Substitutions in a nanobody against a GNAT family acetyltransferase from Rhodocyclales

Target sequence: MSDLRLLLASTDAEHCFAQELTKQNMEQLSKRHWGEWRSDVLSAHYPAWINFLISEGSEPIGYVGVEQKGEALSLHNLQIQDKYRNHGIGEWALREIAHQFPSCKSIEGSVFKDNRAVSFFKRQGFDVIGEDEHCLTIQKRT

Starting nanobody, numbered sequentially along the chain: QVQLQESGGGLVQAGGSLRLSCAASGSGVGNASMGWYRQAPGKQREFVAISGYTKTNYAGSVKGRFTISRDNAKNTVYLQMNSLEPEDTAVYYCNVEKNYMDYWGQGTQVTVSA

Backbone model:
Amino acid sequence: MSDLRLLLASTDAEHCFAQELTKQNMEQLSKRHWGEWRSDVLSAHYPAWINFLISEGSEPIGYVGVEQKGEALSLHNLQIQDKYRNHGIGEWALREIAHQFPSCKSIEGSVFKDNRAVSFFKRQGFDVIGEDEHCLTIQKRT
Amino acid sequence: QVQLQESGGGLVQAGGSLRLSCAASGSGVGNASMGWYRQAPGKQREFVAISGYTKTNYAGSVKGRFTISRDNAKNTVYLQMNSLEPEDTAVYYCNVEKNYMDYWGQGTQVTVSA
């Protein structure tokens, strides 16, 4: 993928793409841990984040939602369409988001323990710094 | 295990003000979005306000009257409620979102008399 960009989501259609992709990717995991998927929870919190589309040319293919908390960047979402997975896009997105927030010394997030992405984050240099019944708290110093 | 402690509720006359606060603790709370919901008798719990680090989101019914703020160093969120109306009477719940799940405090009662 030679024409990847992070573009700030701004239109209703772009916001819908981000939230629907998140549902598509996370619904089954959320049901396993919480017994349900709550679109209303996502839609209530989404406007408080900084939300980027991952685009190839003019086509949205993924979504990154973050929040800058001083020197820490909270990673609320990293979502890639299924057909574009395993093409290095997640790795590219993490590098690009770190570049966009050069004052941050870390990227931090929360991931379900049984999410396949745990191994991806570990390969990207994230360490597990906390844990509860359902989730790992992960951190990469940048 | 996320833990939430609300305070600041009470009885106030219409037109009055109250300030609620909520402190959060537990694994991963530094990464969480925080906010307030409320539940009036016989009604479903409804969204009031959510504070991100730089952005806020308000329910239309409270916009202009309520202000949410947070102290990120303490993982604490505040709700300043002005121009209170009897329809604002409810149990107010502190809320944290982590991995698409809402976590709730015990709630604090706000009662607005005519």

All structures and binding outcomes here are computed predictions, with no measurements behind them.

The first variant makes Ser33Gln in CDR1 and Lys55Met in CDR2. Ser33 rests against target His45 and hydrogen-bonds to Trp49, while Lys55 lies on target Ala48 and bonds to the Trp49 backbone. Predicted affinity decreases sharply, and no reliable pose emerges. Disturbing both links to Trp49 may be the cause.

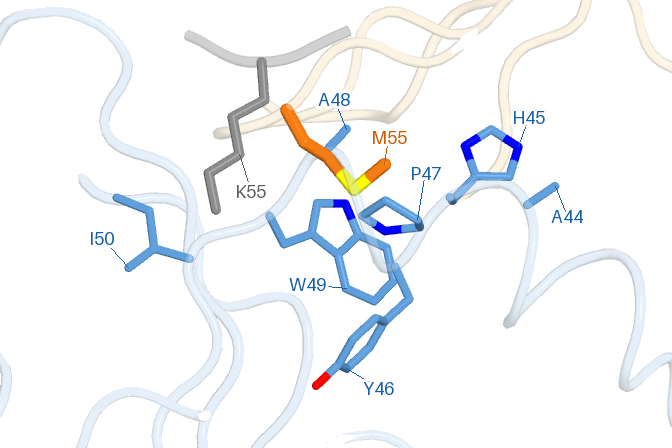
Lys55Met is overlaid on the earlier pose near target Ala48 and Trp49, with the old side chain gray, the new one orange and target residues blue. In every panel, a dashed line is a polar contact in that particular model; the text counts only contacts that most of the models share.

Met101Arg changes a CDR3 residue that leans on target Trp34. This variant is a far better predicted binder and becomes the running best. Arginine keeps the Trp34 contact, while CDR2 sheds some interactions, so the contacts do not explain the gain. A cation may simply suit the indole ring better.

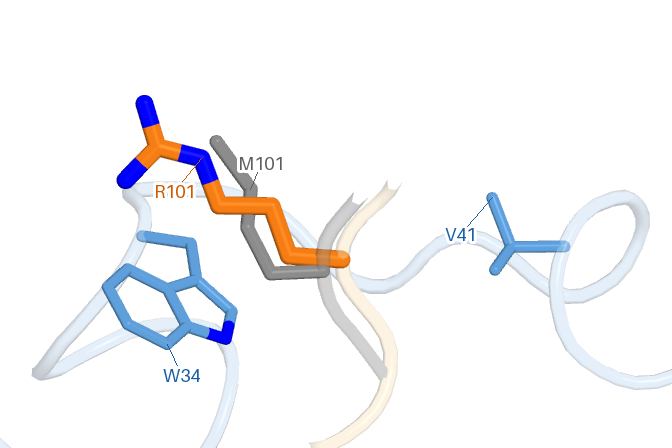
Met101Arg is shown beside target Trp34 and Val41.

With Arg101 in place, Ser33Asn alters the contact with target His45 and Trp49, and Asp102Ser alters a CDR3 residue lying against target Val41. The predicted effect is negative. Both new side chains only graze the target, and binder Asn95 loses its hydrogen bond to target His45, suggesting a looser fit along this helix.

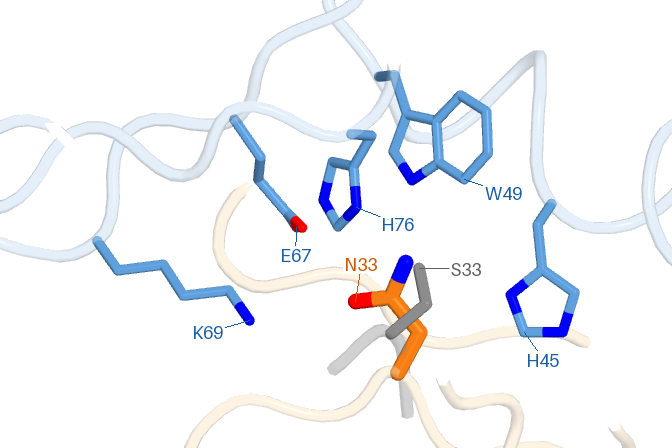
Ser33Asn is shown among target His45, Trp49 and Glu67.

Ser33Lys replaces the same serine, together with Tyr53Phe in CDR2, where the tyrosine touches target Gln68. The calculation strongly disfavors the pair and gives no dependable placement. Lysine may be too long for the space beside target His45 and Trp49, though its effect is not isolated.

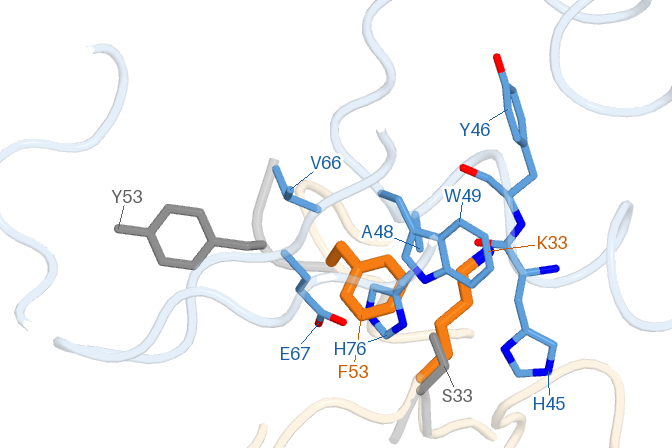
Tyr53Phe and Ser33Lys are overlaid on the earlier pose near target His45, Trp49 and Glu67.

The next variant combines Ser33Asn, Ser51Tyr, Tyr53Phe and Tyr100Trp. Ser33 and Tyr53 sit as just described, and Ser51 in CDR2 skims target Ala48 and Glu67. Tyr100 in CDR3 fills a pocket of target Thr22, Met26, Trp37, Asn77 and Phe112, hydrogen-bonding to Asn77 and Gln79. The result is a poorer predicted binder. Asn33 bonds to target Trp49 and Glu67, and Phe53 meets target Glu67 and Lys69, but Tyr51 finds no lasting partner. Trp100 occupies the pocket without the tyrosine's hydrogen bonds. The added bulk seems to buy little.

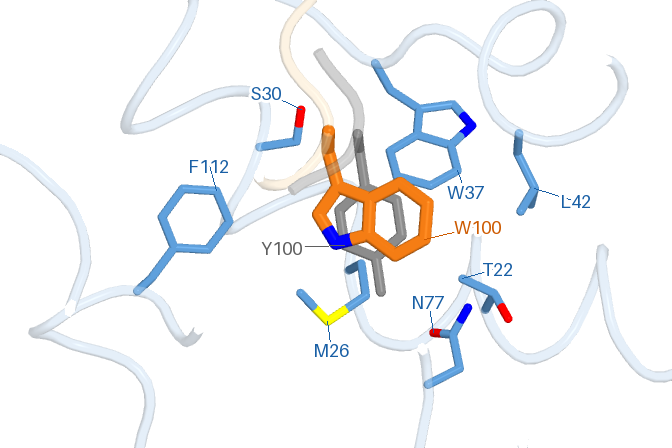
Tyr100Trp is shown among target Thr22, Met26, Trp37 and Phe112.

Gly30Arg, Ser33Glu, Tyr53Met and Arg101Pro span all three loops. The Gly30 backbone bonds to target Lys69, and the other three residues cover target His45, Trp49, Gln68 and Trp34. The predicted effect is strongly negative, with no trustworthy pose. Arginine near a lysine and a proline constraining CDR3 are both plausible liabilities.

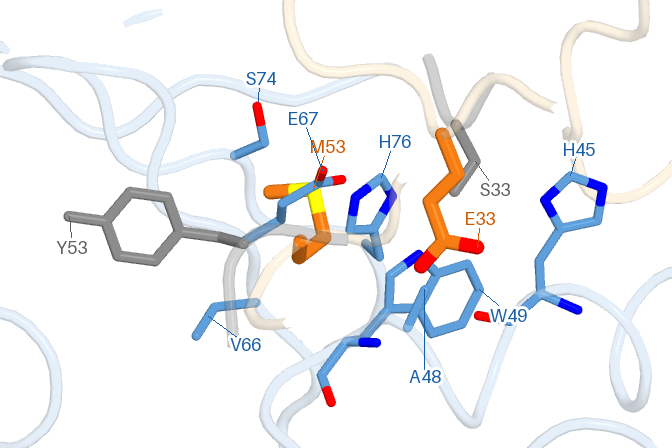
Tyr53Met and Ser33Glu are overlaid on the earlier pose near target His45, Trp49 and Glu67.

Ser27Thr and Gly52Ala each add a methyl group. Ser27 in CDR1 bonds to the backbone of target Glu131, and Gly52 in CDR2 just reaches target Ala48 and Glu67. Predicted affinity decreases greatly, and the binding geometry becomes uncertain. Perhaps CDR2 needs the small size or backbone freedom of glycine.

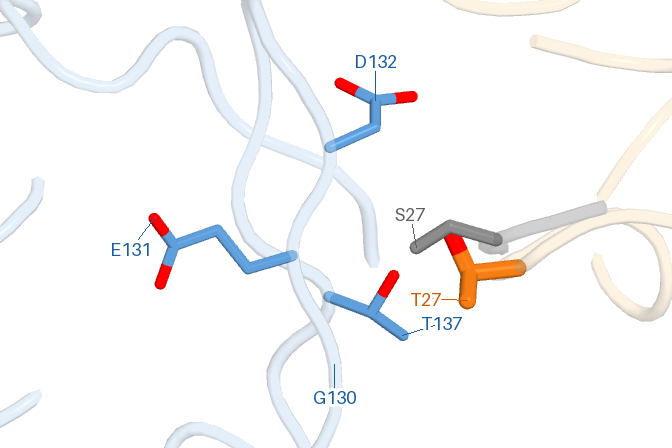
Ser27Thr is overlaid on the earlier pose near target Glu131 and Thr137.

Ala32Val, Gly52Asp, Thr54Ser and Tyr103Phe come together. The Ala32 backbone in CDR1 bonds to target Lys69, while the others make only glancing contact: Gly52 with target Ala48 and Glu67, Thr54 with target Ile50, and Tyr103 with target Trp34. This variant is heavily disfavored by the calculation. Asp52 ends up near the like-charged target Glu108, and binder Ser33 lets go of target His45 and Trp49. The nanobody appears to have shifted out of its original seat.

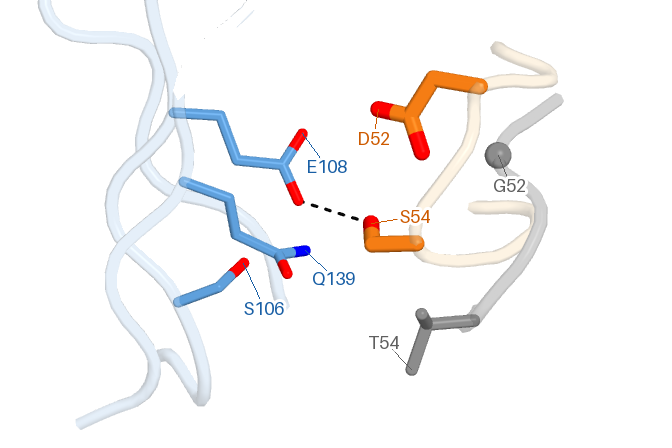
Thr54Ser and Gly52Asp are shown near target Glu108 and Gln139, with the old binder laid onto the new pose.

Another variant makes Tyr53Asn, Asn57Met, Asn99Gly and Tyr100Phe. Tyr53 touches target Gln68, Asn57 brushes target Pro47, and Tyr100 fills its pocket. Asn99 in CDR3 bonds to target Trp34 and Ser110 and lies against Phe112 and Cys135. It is a much poorer predicted binder, without a credible pose. Glycine at 99 would remove packing and might loosen the loop, but the four effects cannot be separated.

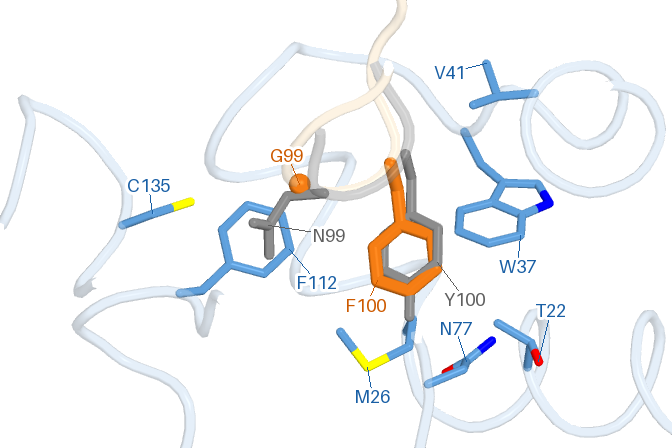
Tyr100Phe and Asn99Gly are shown with target Met26, Trp37, Phe112 and Cys135.

Lys55Met is paired with Glu97Thr. In the running best, Lys55 lightly contacts target Pro47 and Ala48, and Glu97 in CDR3 rests on target Val41 and His45. Predicted affinity decreases steeply, and the complex is poorly defined. A short, branched threonine may cover the helix badly, although Lys55Met could equally be responsible.

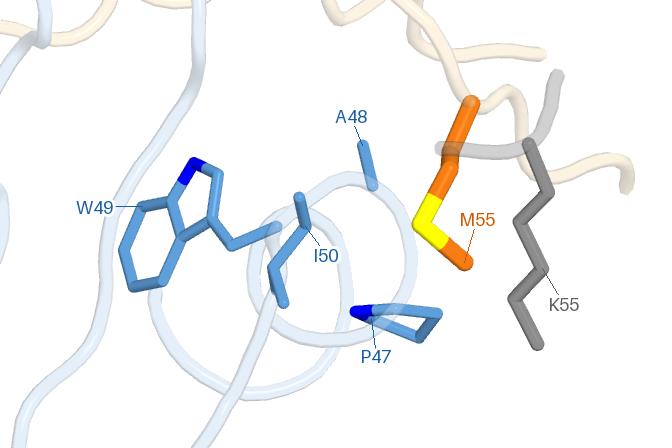
Lys55Met is shown near target Pro47, Ala48 and Trp49.

Ser27Asp, Tyr53Glu, Arg101Lys and Asp102Tyr replace residues that contact target Glu131, Gln68, Trp34 and Val41, respectively. The calculation strongly disfavors them and settles on no convincing arrangement. Repulsion is a possible reason, since the new carboxylates would lie near target Glu131, Asp132 and Glu67.

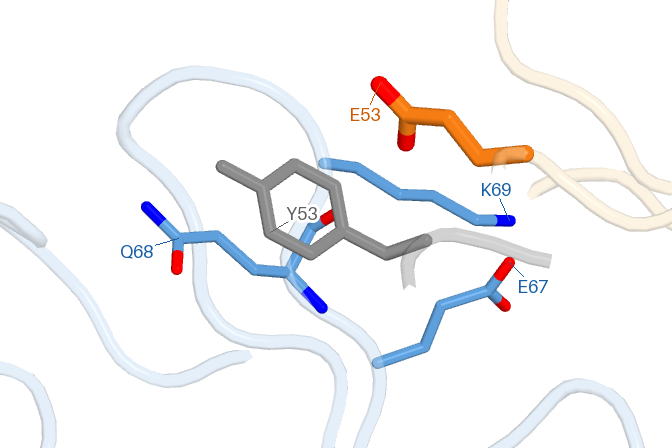
Tyr53Glu is shown beside target Glu67, Gln68 and Lys69.

Tyr100Leu changes only the pocket residue, whose tyrosine bonds to target Asn77 and Gln79. Predicted affinity decreases. Leucine reaches target Thr22, Met26, Trp37 and Leu42 but gives up Asn77, Gln79 and Phe112, and neighboring binder Asn99 loses its bond to target Ser110. Hydrophobicity alone seems insufficient, and a flat ring probably fits the pocket better.

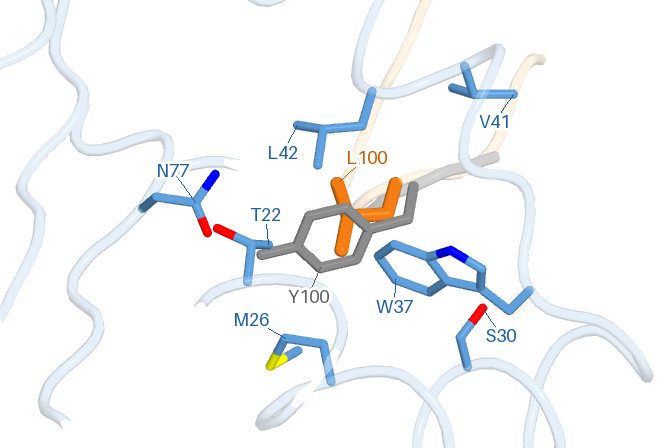
Tyr100Leu is shown among target Thr22, Met26, Trp37 and Leu42.

Tyr53Phe, Asn99His and Asp102Gly alter the contacts with target Gln68, the patch around Ser110, and Val41, respectively. The predicted effect is large and positive, and all three enter the running best. Phe53 lies against target Glu67 and Lys69, with a backbone bond to Glu67. His99 keeps the backbone bond to target Trp34, bonds to the Ser110 backbone and covers Ser110, Val111 and Phe112. Gly102 hardly meets the target, while binder Val2 and Ser27 gain packing around target Gly130 to Asp132. The two rings may fit the target's strands more closely, and glycine may let CDR3 relax.

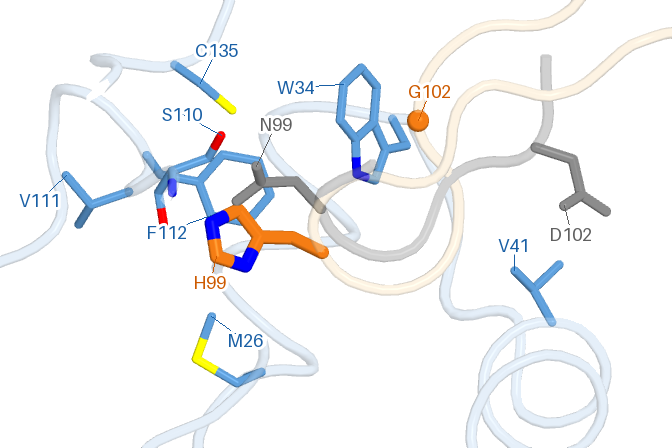
Asn99His and Asp102Gly are shown with target Trp34, Val41, Ser110 and Phe112.

On this background come Glu97Trp and Tyr100His. Glu97 now touches target His45 and Trp49, and Tyr100 still bonds to target Asn77 in the pocket. The pair is favored by the calculation and carried forward. Trp97 spreads over target Trp37, Val41, Leu42, His45 and Trp49, a largely nonpolar surface that probably suits it better than a carboxylate. His100 keeps a ring against target Met26, Trp37 and Phe112, and its backbone bonds to target Ser30. Either substitution could supply the gain.

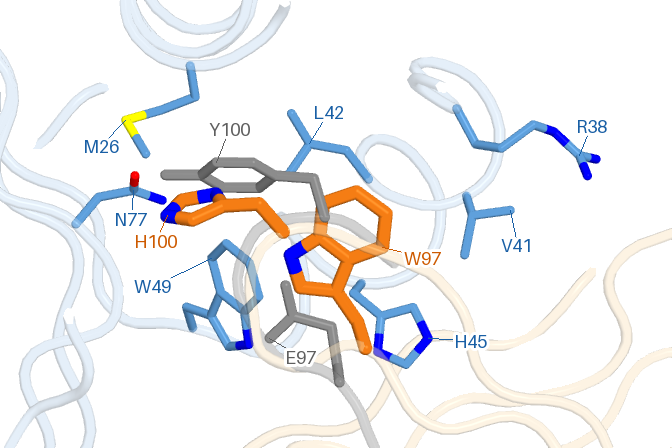
Tyr100His and Glu97Trp are shown with target Met26, Leu42, His45 and Trp49.

Ser27Leu and Gly52Ala change two lightly engaged residues, Ser27 near target Asp132 and Thr137, and Gly52 near target Ala48 and Glu67. This is a far poorer predicted binder. Leu27 makes no stable contact and Ala52 adds none, while binder Gly30, Asn31 and Ser33 lose bonds to target Lys69, Glu108 and Trp49. CDR1 picks up other contacts, so the harm may come indirectly, through rearranged loops.

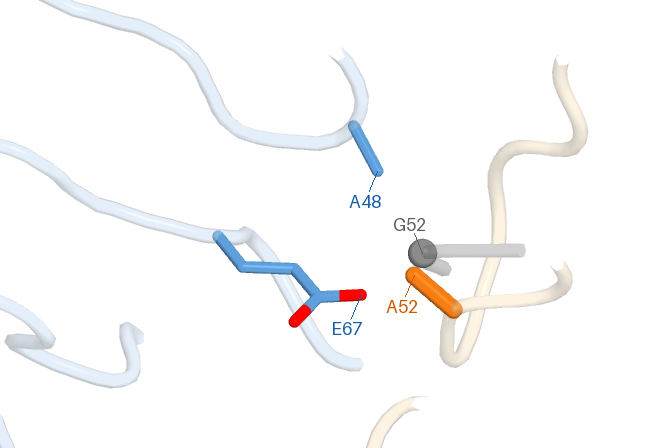
Gly52Ala is shown beside target Ala48 and Glu67.

Gly30Ser, Trp97Leu, Lys98Ile and His100Phe are made together. Gly30 bonds through its backbone to target Lys69, Lys98 grazes target Ser110, Trp97 covers the nonpolar patch and His100 sits in the pocket. Predicted affinity increases, making this the running best. Binder Ser30 retains the backbone bond, Leu97 holds target Leu42, His45 and Trp49, and Ile98 has no persistent partner. Phe100 nestles against target Thr22, Met26, Trp37 and Asn77. A nonpolar ring plausibly suits that lining, though the credit belongs to the set.

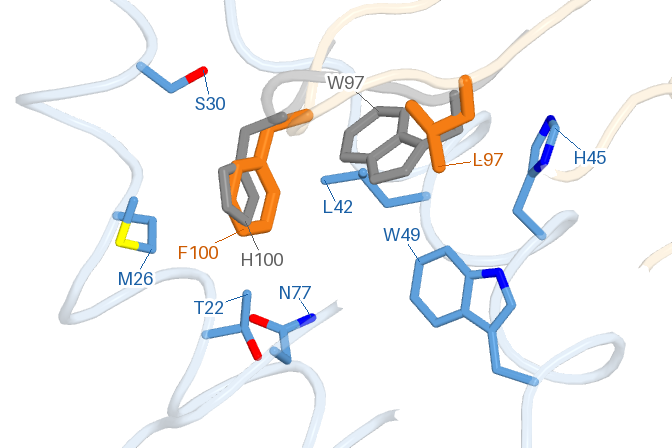
His100Phe and Trp97Leu are shown with target Thr22, Met26, Leu42 and Trp49.

That variant is the best overall and a far better predicted binder than the start. It carries Gly30Ser, Tyr53Phe, Glu97Leu, Lys98Ile, Asn99His, Tyr100Phe, Met101Arg and Asp102Gly.

Final sequence: QVQLQESGGGLVQAGGSLRLSCAASGSGVSNASMGWYRQAPGKQREFVAISGFTKTNYAGSVKGRFTISRDNAKNTVYLQMNSLEPEDTAVYYCNVLIHFRGYWGQGTQVTVSA

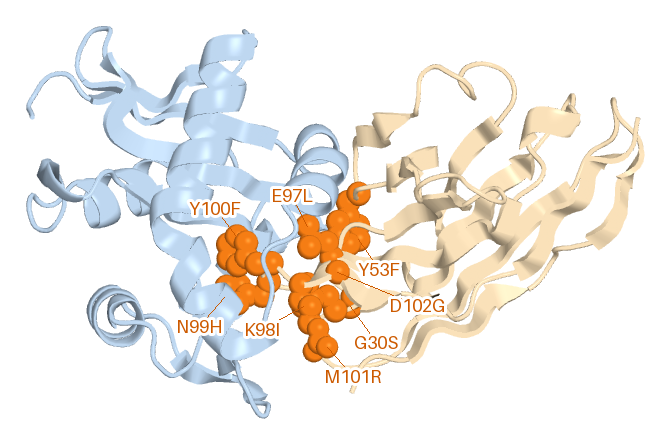
The whole final complex is shown with the target pale blue, the binder pale orange and the side chains that differ from the start as orange spheres.

The predictions favor a binder anchored through CDR3. They prefer an aromatic ring at 100, in the pocket by target Met26 and Trp37, and it need not carry a hydroxyl. Arginine at 101, against target Trp34, is the only gain traced to a single substitution. The favored combinations also put a hydrophobic residue at 97 against target Leu42, His45 and Trp49, histidine at 99 along target Ser110 to Phe112, glycine at 102, and phenylalanine at 53 against target Glu67 and Lys69. Around these, binder residues 27, 30, 31, 33, 55, 57 and 95 supply hydrogen bonds.

The predictions also favor keeping binder Ser33, Gly52 and Lys55, since every variant replacing one of them fares worse, although always alongside other substitutions. They argue against leucine at 100 and, more tentatively, against acidic residues facing target Glu67, Glu108 or the Glu131 and Asp132 pair.